The starting design is an antibody Fv modelled against a phage tail protein from Enterobacteriaceae. Its CDR loops meet the target's strands and loops, while the target's C-terminal stretch runs along the framework.

Target sequence: MNYVYSAKNNVFFPVILLDSYKAAGWDTSDVVPVEESVQVEFTTYKKGKICTPGADGMPAWGDVPIVTPPHGDGDAVSPESLAL

Starting design: VH: QVQLVQSEAEVKKPGSSVKVSCKASGGNFGRYVISWVRQAPGQGLEWMGGIDLLYGTTNYAQKFQGRVTITADKSTSTAYMELSSLRSEDTAVYYCARDGDLGASFRFGDLGYWGQGTLVTVSS VL: DIQMTQSPSSLSASVGDRVTITCRASQSIGEMLNWYQQKPGKAPKLLIYAEDILVSGVPSRFSGSGSGTDFTLTISSLQPEDFATYYCQQSNRDPATFGQGTKVEIK

Every structure and outcome here is a prediction, and none rests on a binding measurement. Numbering is sequential along each chain, and binder residues carry a VH or VL label.

VH Leu54 rests on target Val11 and Trp26, with VH Arg31 and Tyr55 hydrogen bonding to the target backbone nearby. VH Leu102 lies against target Val64 and Val67. VL Glu51 and Asp52 form salt bridges with target Lys47, and VL Met32 touches target Tyr45.

Trial 1, VH L54E in CDR-H2, underperforms the start in silico. The leucine packs against target Val11 and Trp26, and its backbone hydrogen bonds to Tyr21. With glutamate no reliable pose emerges, plausibly because a charge is costly to bury in this nonpolar patch.

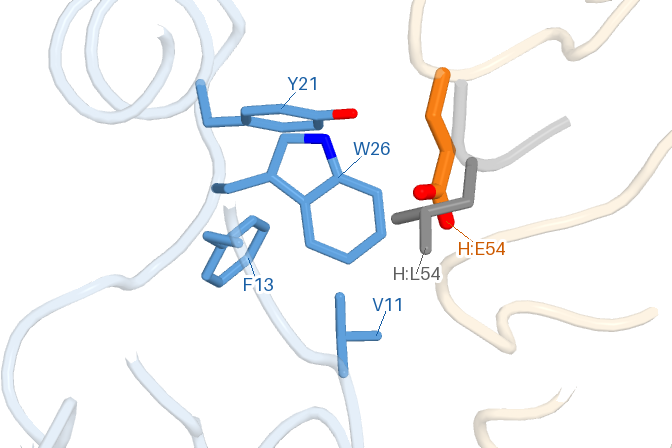
VH L54E, with the old side chain in gray, the new one in orange, and target Val11, Phe13, Tyr21 and Trp26 in blue. These views use one predicted model apiece and draw its polar contacts as dashes; the discussion ignores those that don't recur across predictions.

Trial 2, VH L102P in CDR-H3, is predicted to weaken binding. Leucine covers target Val64 and Val67, whereas the variant cannot be placed with confidence. Proline may both shorten the reach and constrain the loop.

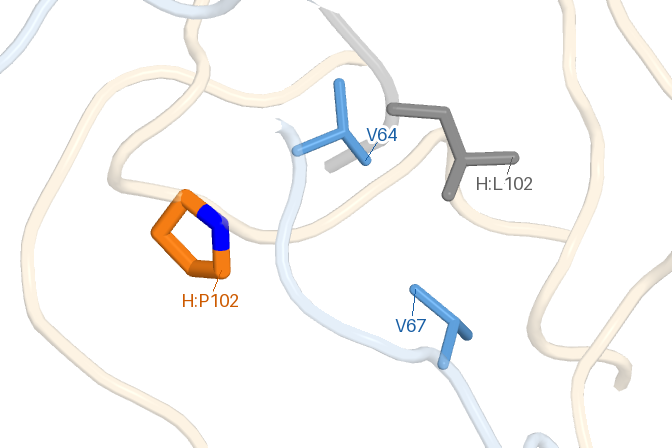
VH L102P, overlaid on the earlier pose, beside target Val64 and Val67.

Trial 3 combines VH G30I/R31N/L54V/G103T and ranks lower. It replaces the arginine bonded to target Asn9, shortens the leucine on Val11 and Trp26, and adds side chains where glycines graze the target. The resulting pose is uncertain, and no single substitution can be blamed.

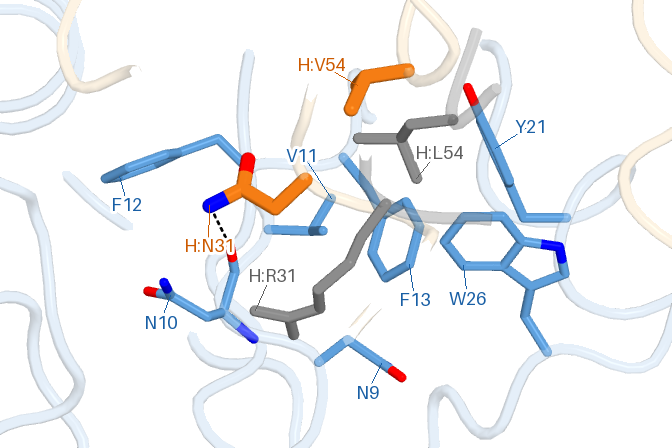
VH L54V and R31N near target Asn9, Val11, Tyr21 and Trp26.

In trial 4, VH G30E/L54W/S105Y with VL E31W gives a predicted loss. All the side chains grow, including those next to target Trp26, Tyr45 and Lys47. Crowding is possible, but there is no dependable model to confirm it.

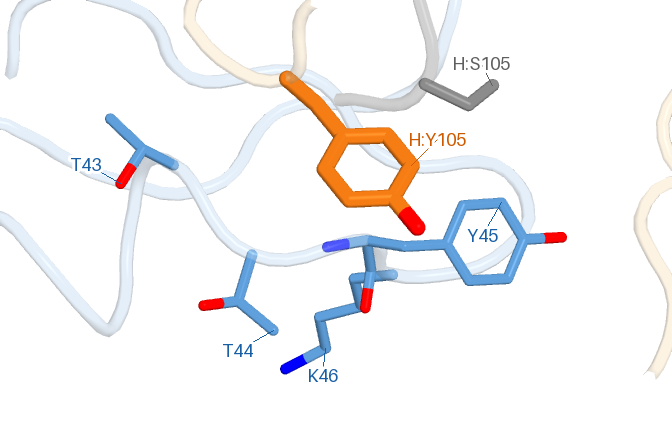
VH S105Y, overlaid on the earlier pose, with target Thr43, Thr44, Tyr45 and Lys46.

Trial 5, VH R31Y in CDR-H1, is inferior by the score. Arginine donates a hydrogen bond to the backbone of target Asn9, and the tyrosine variant finds no convincing pose. A flexible donor may reach that backbone more easily than a rigid ring.

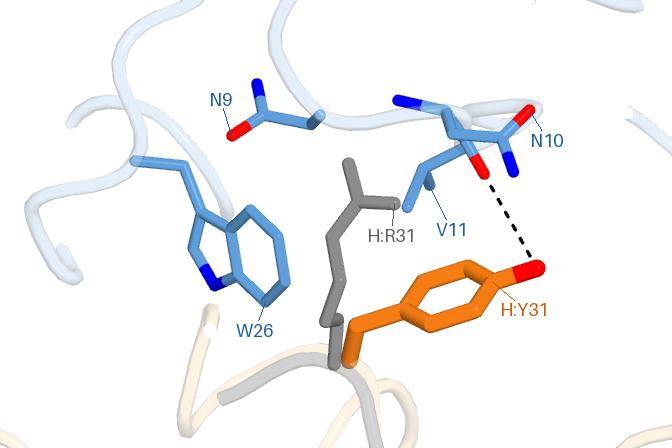
VH R31Y with target Asn9, Asn10, Val11 and Trp26.

Trial 6 makes VH Y55H in CDR-H2, which ranks lower. Tyrosine hydrogen bonds to the backbone of target Phe12. Histidine may be too short to do so, although its placement is too uncertain to tell.

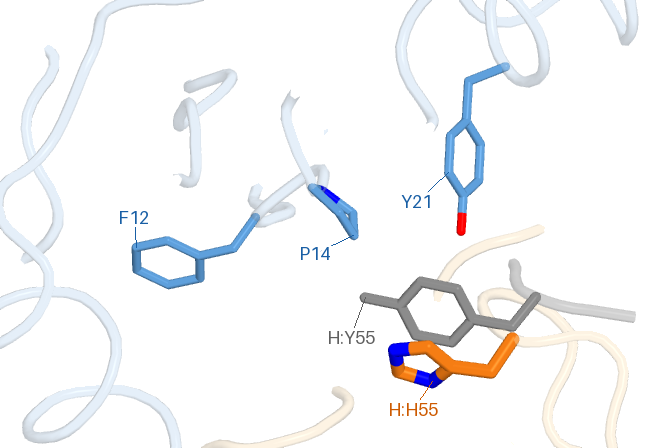
VH Y55H with target Phe12, Pro14 and Tyr21.

Trial 7, VH L54V with VL M32F/I53T/S56A, underperforms in silico. The original residues touch target Val11, Trp26, Tyr45, Lys47 and Ile66, and the variant has no trustworthy pose. Most of these substitutions trim a side chain, so lost packing is a possible cause.

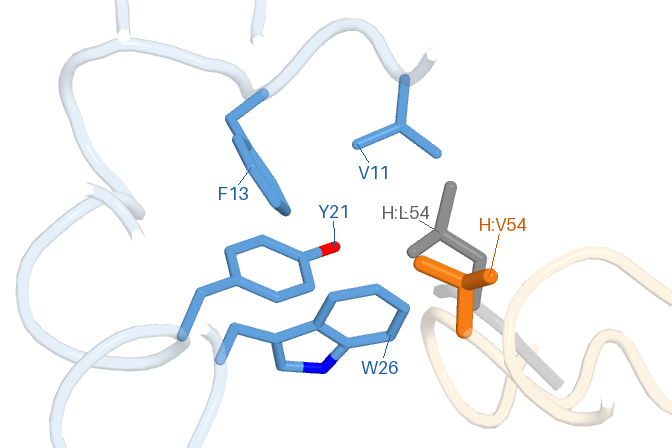
VH L54V, overlaid on the earlier pose, among target Val11, Phe13, Tyr21 and Trp26.

Trial 8, VH R31Q/D101V/L102V with VL M32W, is predicted to weaken binding, so the start remains the best design so far. The residues facing target Asn9, Tyr45, Val64 and Val67 change together. The complex is modelled too uncertainly to separate their effects.

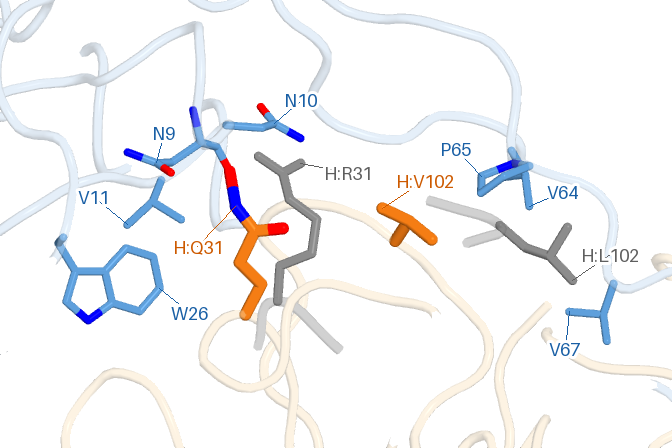
VH R31Q and L102V with target Asn9, Trp26, Val64 and Val67.

Trial 9, VH G100M in CDR-H3, brings a large predicted gain and is carried forward. Glycine only brushes target Val67, whereas methionine packs against it, apparently filling a nonpolar gap. VH Leu102 also gains contact with target Pro65, and VH Phe106 with target Tyr45 and Ile50, while VL Ala50 and Ile53 lose their packing against target Lys47.

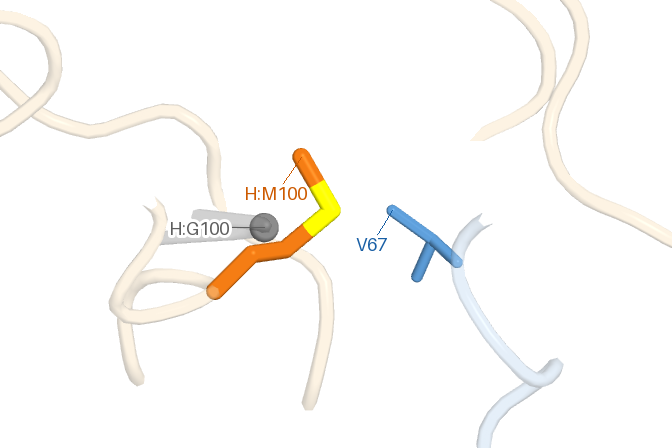
VH G100M beside target Val67.

Trial 10, VH G112A in CDR-H3, ranks about level with the best design so far and is not kept. A glancing contact with target Pro70 gives way to equally light ones with Val67 and Pro69. Elsewhere, gains at target Asn10 and Cys51 may offset losses at Thr43 and Pro65.

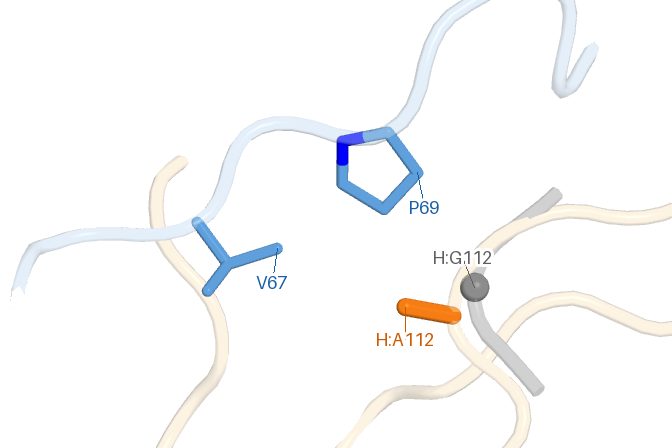
VH G112A near target Val67 and Pro69.

Trial 11, VH S105N in CDR-H3, outperforms the best design so far in silico and is retained. Serine touches target Thr43 and Thr44. Asparagine keeps these, reaches Ile50 and Trp61, and hydrogen bonds to the backbone of Lys49 and Cys51, while its own backbone pairs with target Phe42. An amide can both donate and accept hydrogen bonds, which probably suits this exposed main chain.

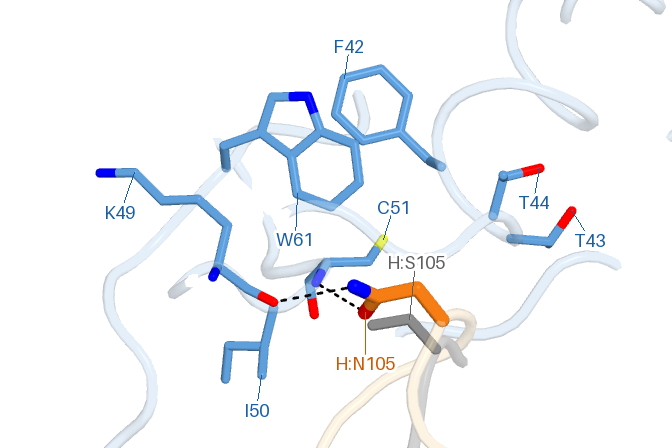
VH S105N among target Phe42, Thr43, Thr44, Lys49, Ile50, Cys51 and Trp61.

In trial 12, VH L54N produces a large predicted loss. Leucine at this stage lies against target Val11, Tyr21 and Trp26, and asparagine leaves the pose unresolved. Since asparagine is neutral and similar in size, polarity itself seems unwelcome here, even without the charge of glutamate.

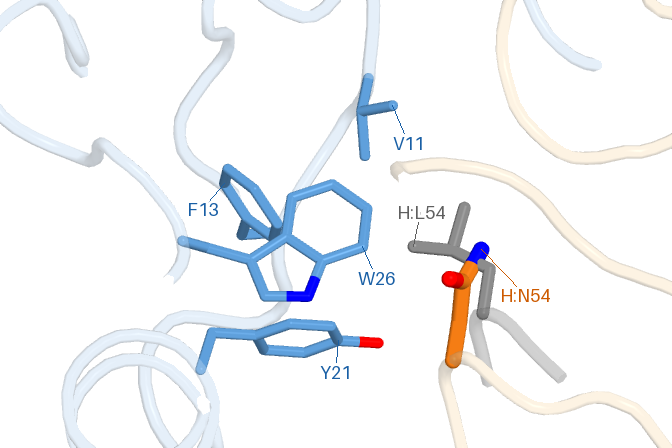
VH L54N with target Val11, Phe13, Tyr21 and Trp26.

Trial 13, VH N105L, ranks far lower. Leucine still touches target Thr43 and Thr44, but the hydrogen bonds and the contacts with Ile50 and Trp61 disappear. The pose shifts, parting VH Phe106 from target Ile50 and VL Ser56 from target Thr68. Nonpolar bulk appears to be a poor replacement for a polar group at this site.

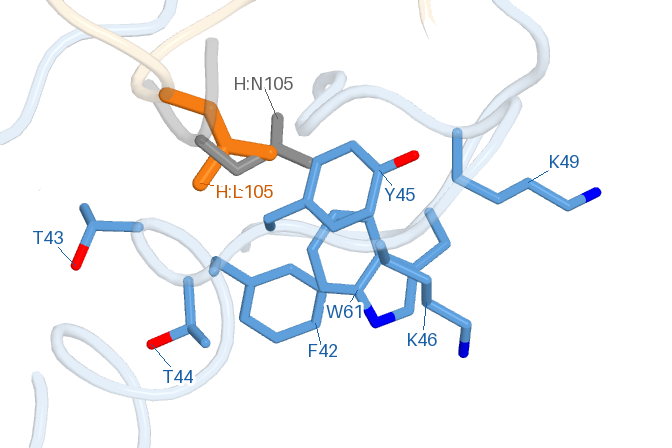
VH N105L with target Phe42, Thr43, Thr44, Lys49 and Trp61.

Trial 14, VL M32Q in CDR-L1, leaves predicted binding essentially unchanged and is not adopted. The pose moves, yet glutamine lies against target Tyr45 as methionine does. That ring seems to accept either flexible side chain.

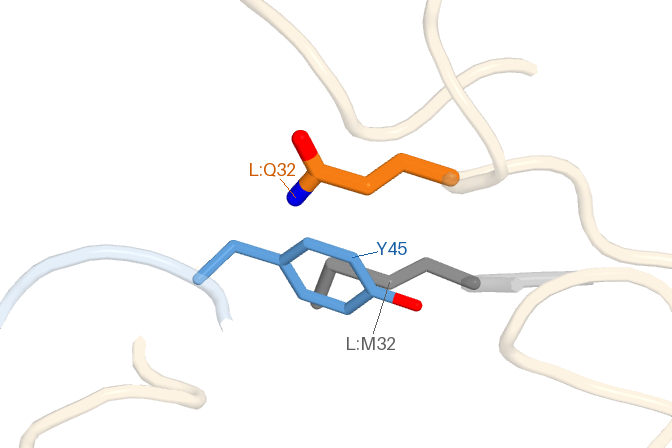
VL M32Q beside target Tyr45.

Trial 15, VH R31K/L54F/L102F with VL M32Q, is predicted to strengthen binding and becomes the best design so far. VH Lys31 keeps the arginine's contacts with target Asn9 and Trp26 and adds Val11. VH Phe54 keeps the leucine's partners and adds target Phe13. VH Phe102 touches target Val64 where leucine touches Pro65, and VL Gln32 stays on target Tyr45.

As the pose shifts, VH Asn105 gives up target Lys49, Ile50 and Cys51 and bonds to the Thr43 backbone. VH Phe106 reaches target Val11, and the VL Ala50 backbone bonds to target Lys47. Fuller packing of the aromatic patch may explain the gain, but only VL M32Q has been tested alone, with no clear effect.

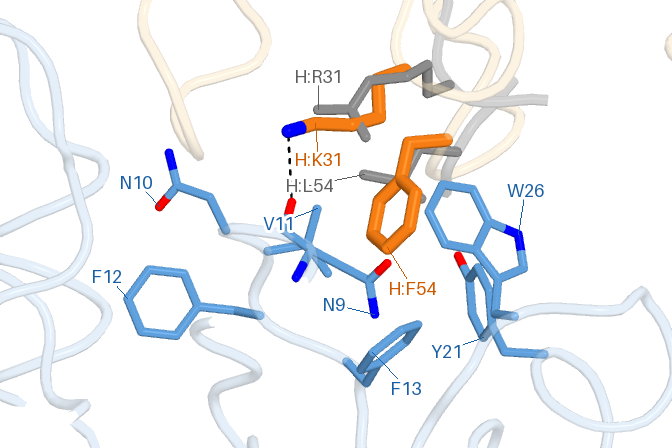
VH L54F and R31K with target Asn9, Val11, Phe13, Tyr21 and Trp26.

Trial 16, VH F102I with VL Q32M/E51Y/S56L, is inferior by the score and is dropped. VH Ile102 meets target Ile50 instead of Val64, while VL Met32 and Leu56 preserve the packing against target Tyr45 and Ile66. VL Tyr51 replaces a salt bridge to target Lys47 with a hydrogen bond and packing. The contacts just gained by VH Phe106 and VL Ala50 vanish. Losing the charge pair may contribute, though its effect is not isolated.

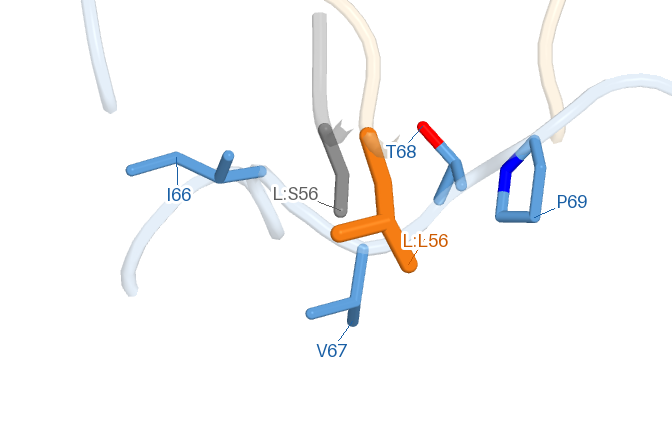
VL S56L with target Ile66, Val67, Thr68 and Pro69.

Trial 17, VH D99S in CDR-H3, makes no appreciable difference in silico and is set aside. Neither residue holds a steady contact with the target, which fits the result.

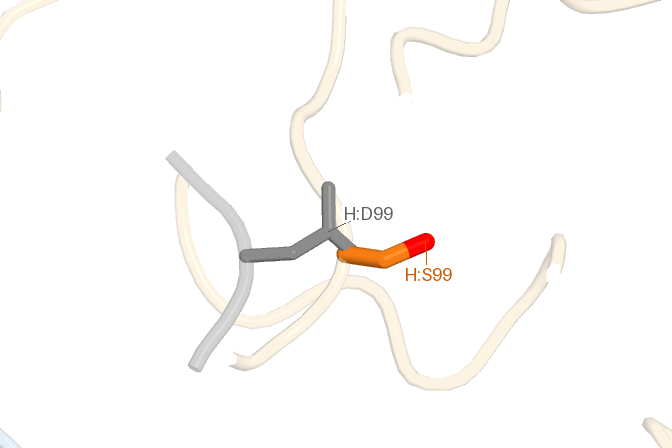
VH D99S, with no target residue close enough to be drawn.

Trial 18, VL I53L in CDR-L2, ranks about the same and is not kept. Both isomers rest against target Lys47, presumably offering it a similar nonpolar surface.

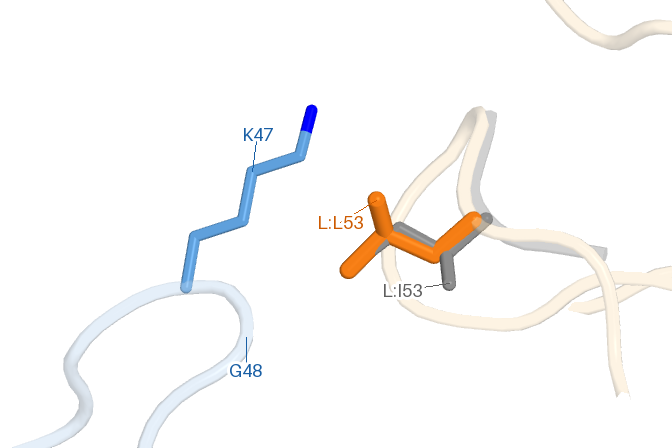
VL I53L with target Lys47 and Gly48.

The best design overall comes from trial 15 and carries VH R31K/L54F/G100M/L102F/S105N with VL M32Q. It ranks far higher than the start, and its interface is predicted with confidence.

Final design: VH: QVQLVQSEAEVKKPGSSVKVSCKASGGNFGKYVISWVRQAPGQGLEWMGGIDLFYGTTNYAQKFQGRVTITADKSTSTAYMELSSLRSEDTAVYYCARDMDFGANFRFGDLGYWGQGTLVTVSS VL: DIQMTQSPSSLSASVGDRVTITCRASQSIGEQLNWYQQKPGKAPKLLIYAEDILVSGVPSRFSGSGSGTDFTLTISSLQPEDFATYYCQQSNRDPATFGQGTKVEIK

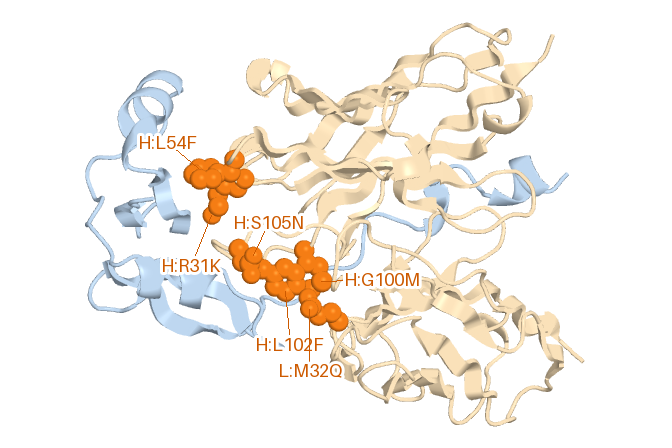
The whole final complex, with the target in pale blue, the binder in pale orange, and side chains that differ from the start as orange spheres.

Against this target, the predictions favor a hydrophobic residue at VH 54, leucine or phenylalanine, on the patch formed by target Val11, Phe13, Tyr21 and Trp26. Beside it, they favor arginine or lysine at VH 31 and tyrosine at VH 55, which bond to the target backbone at Asn9 and Phe12.

In CDR-H3, the clearest single gains come from methionine at VH 100 and asparagine at VH 105. The methionine packs against target Val67 when introduced, although it is not among the main contacts of the final model. The asparagine supplies hydrogen bonds to the target backbone, finally at Thr43. Leucine or phenylalanine at VH 102 covers the area around target Val64.

The favored design also keeps acidic VL Glu51 and Asp52 against target Lys47, along with untested framework contacts to the target's C-terminal stretch. VL 32, VL 53, VH 99 and VH 112 tolerate the single substitutions tried. The predictions argue against a polar or charged residue at VH 54, leucine at VH 105, proline at VH 102, tyrosine at VH 31 and histidine at VH 55.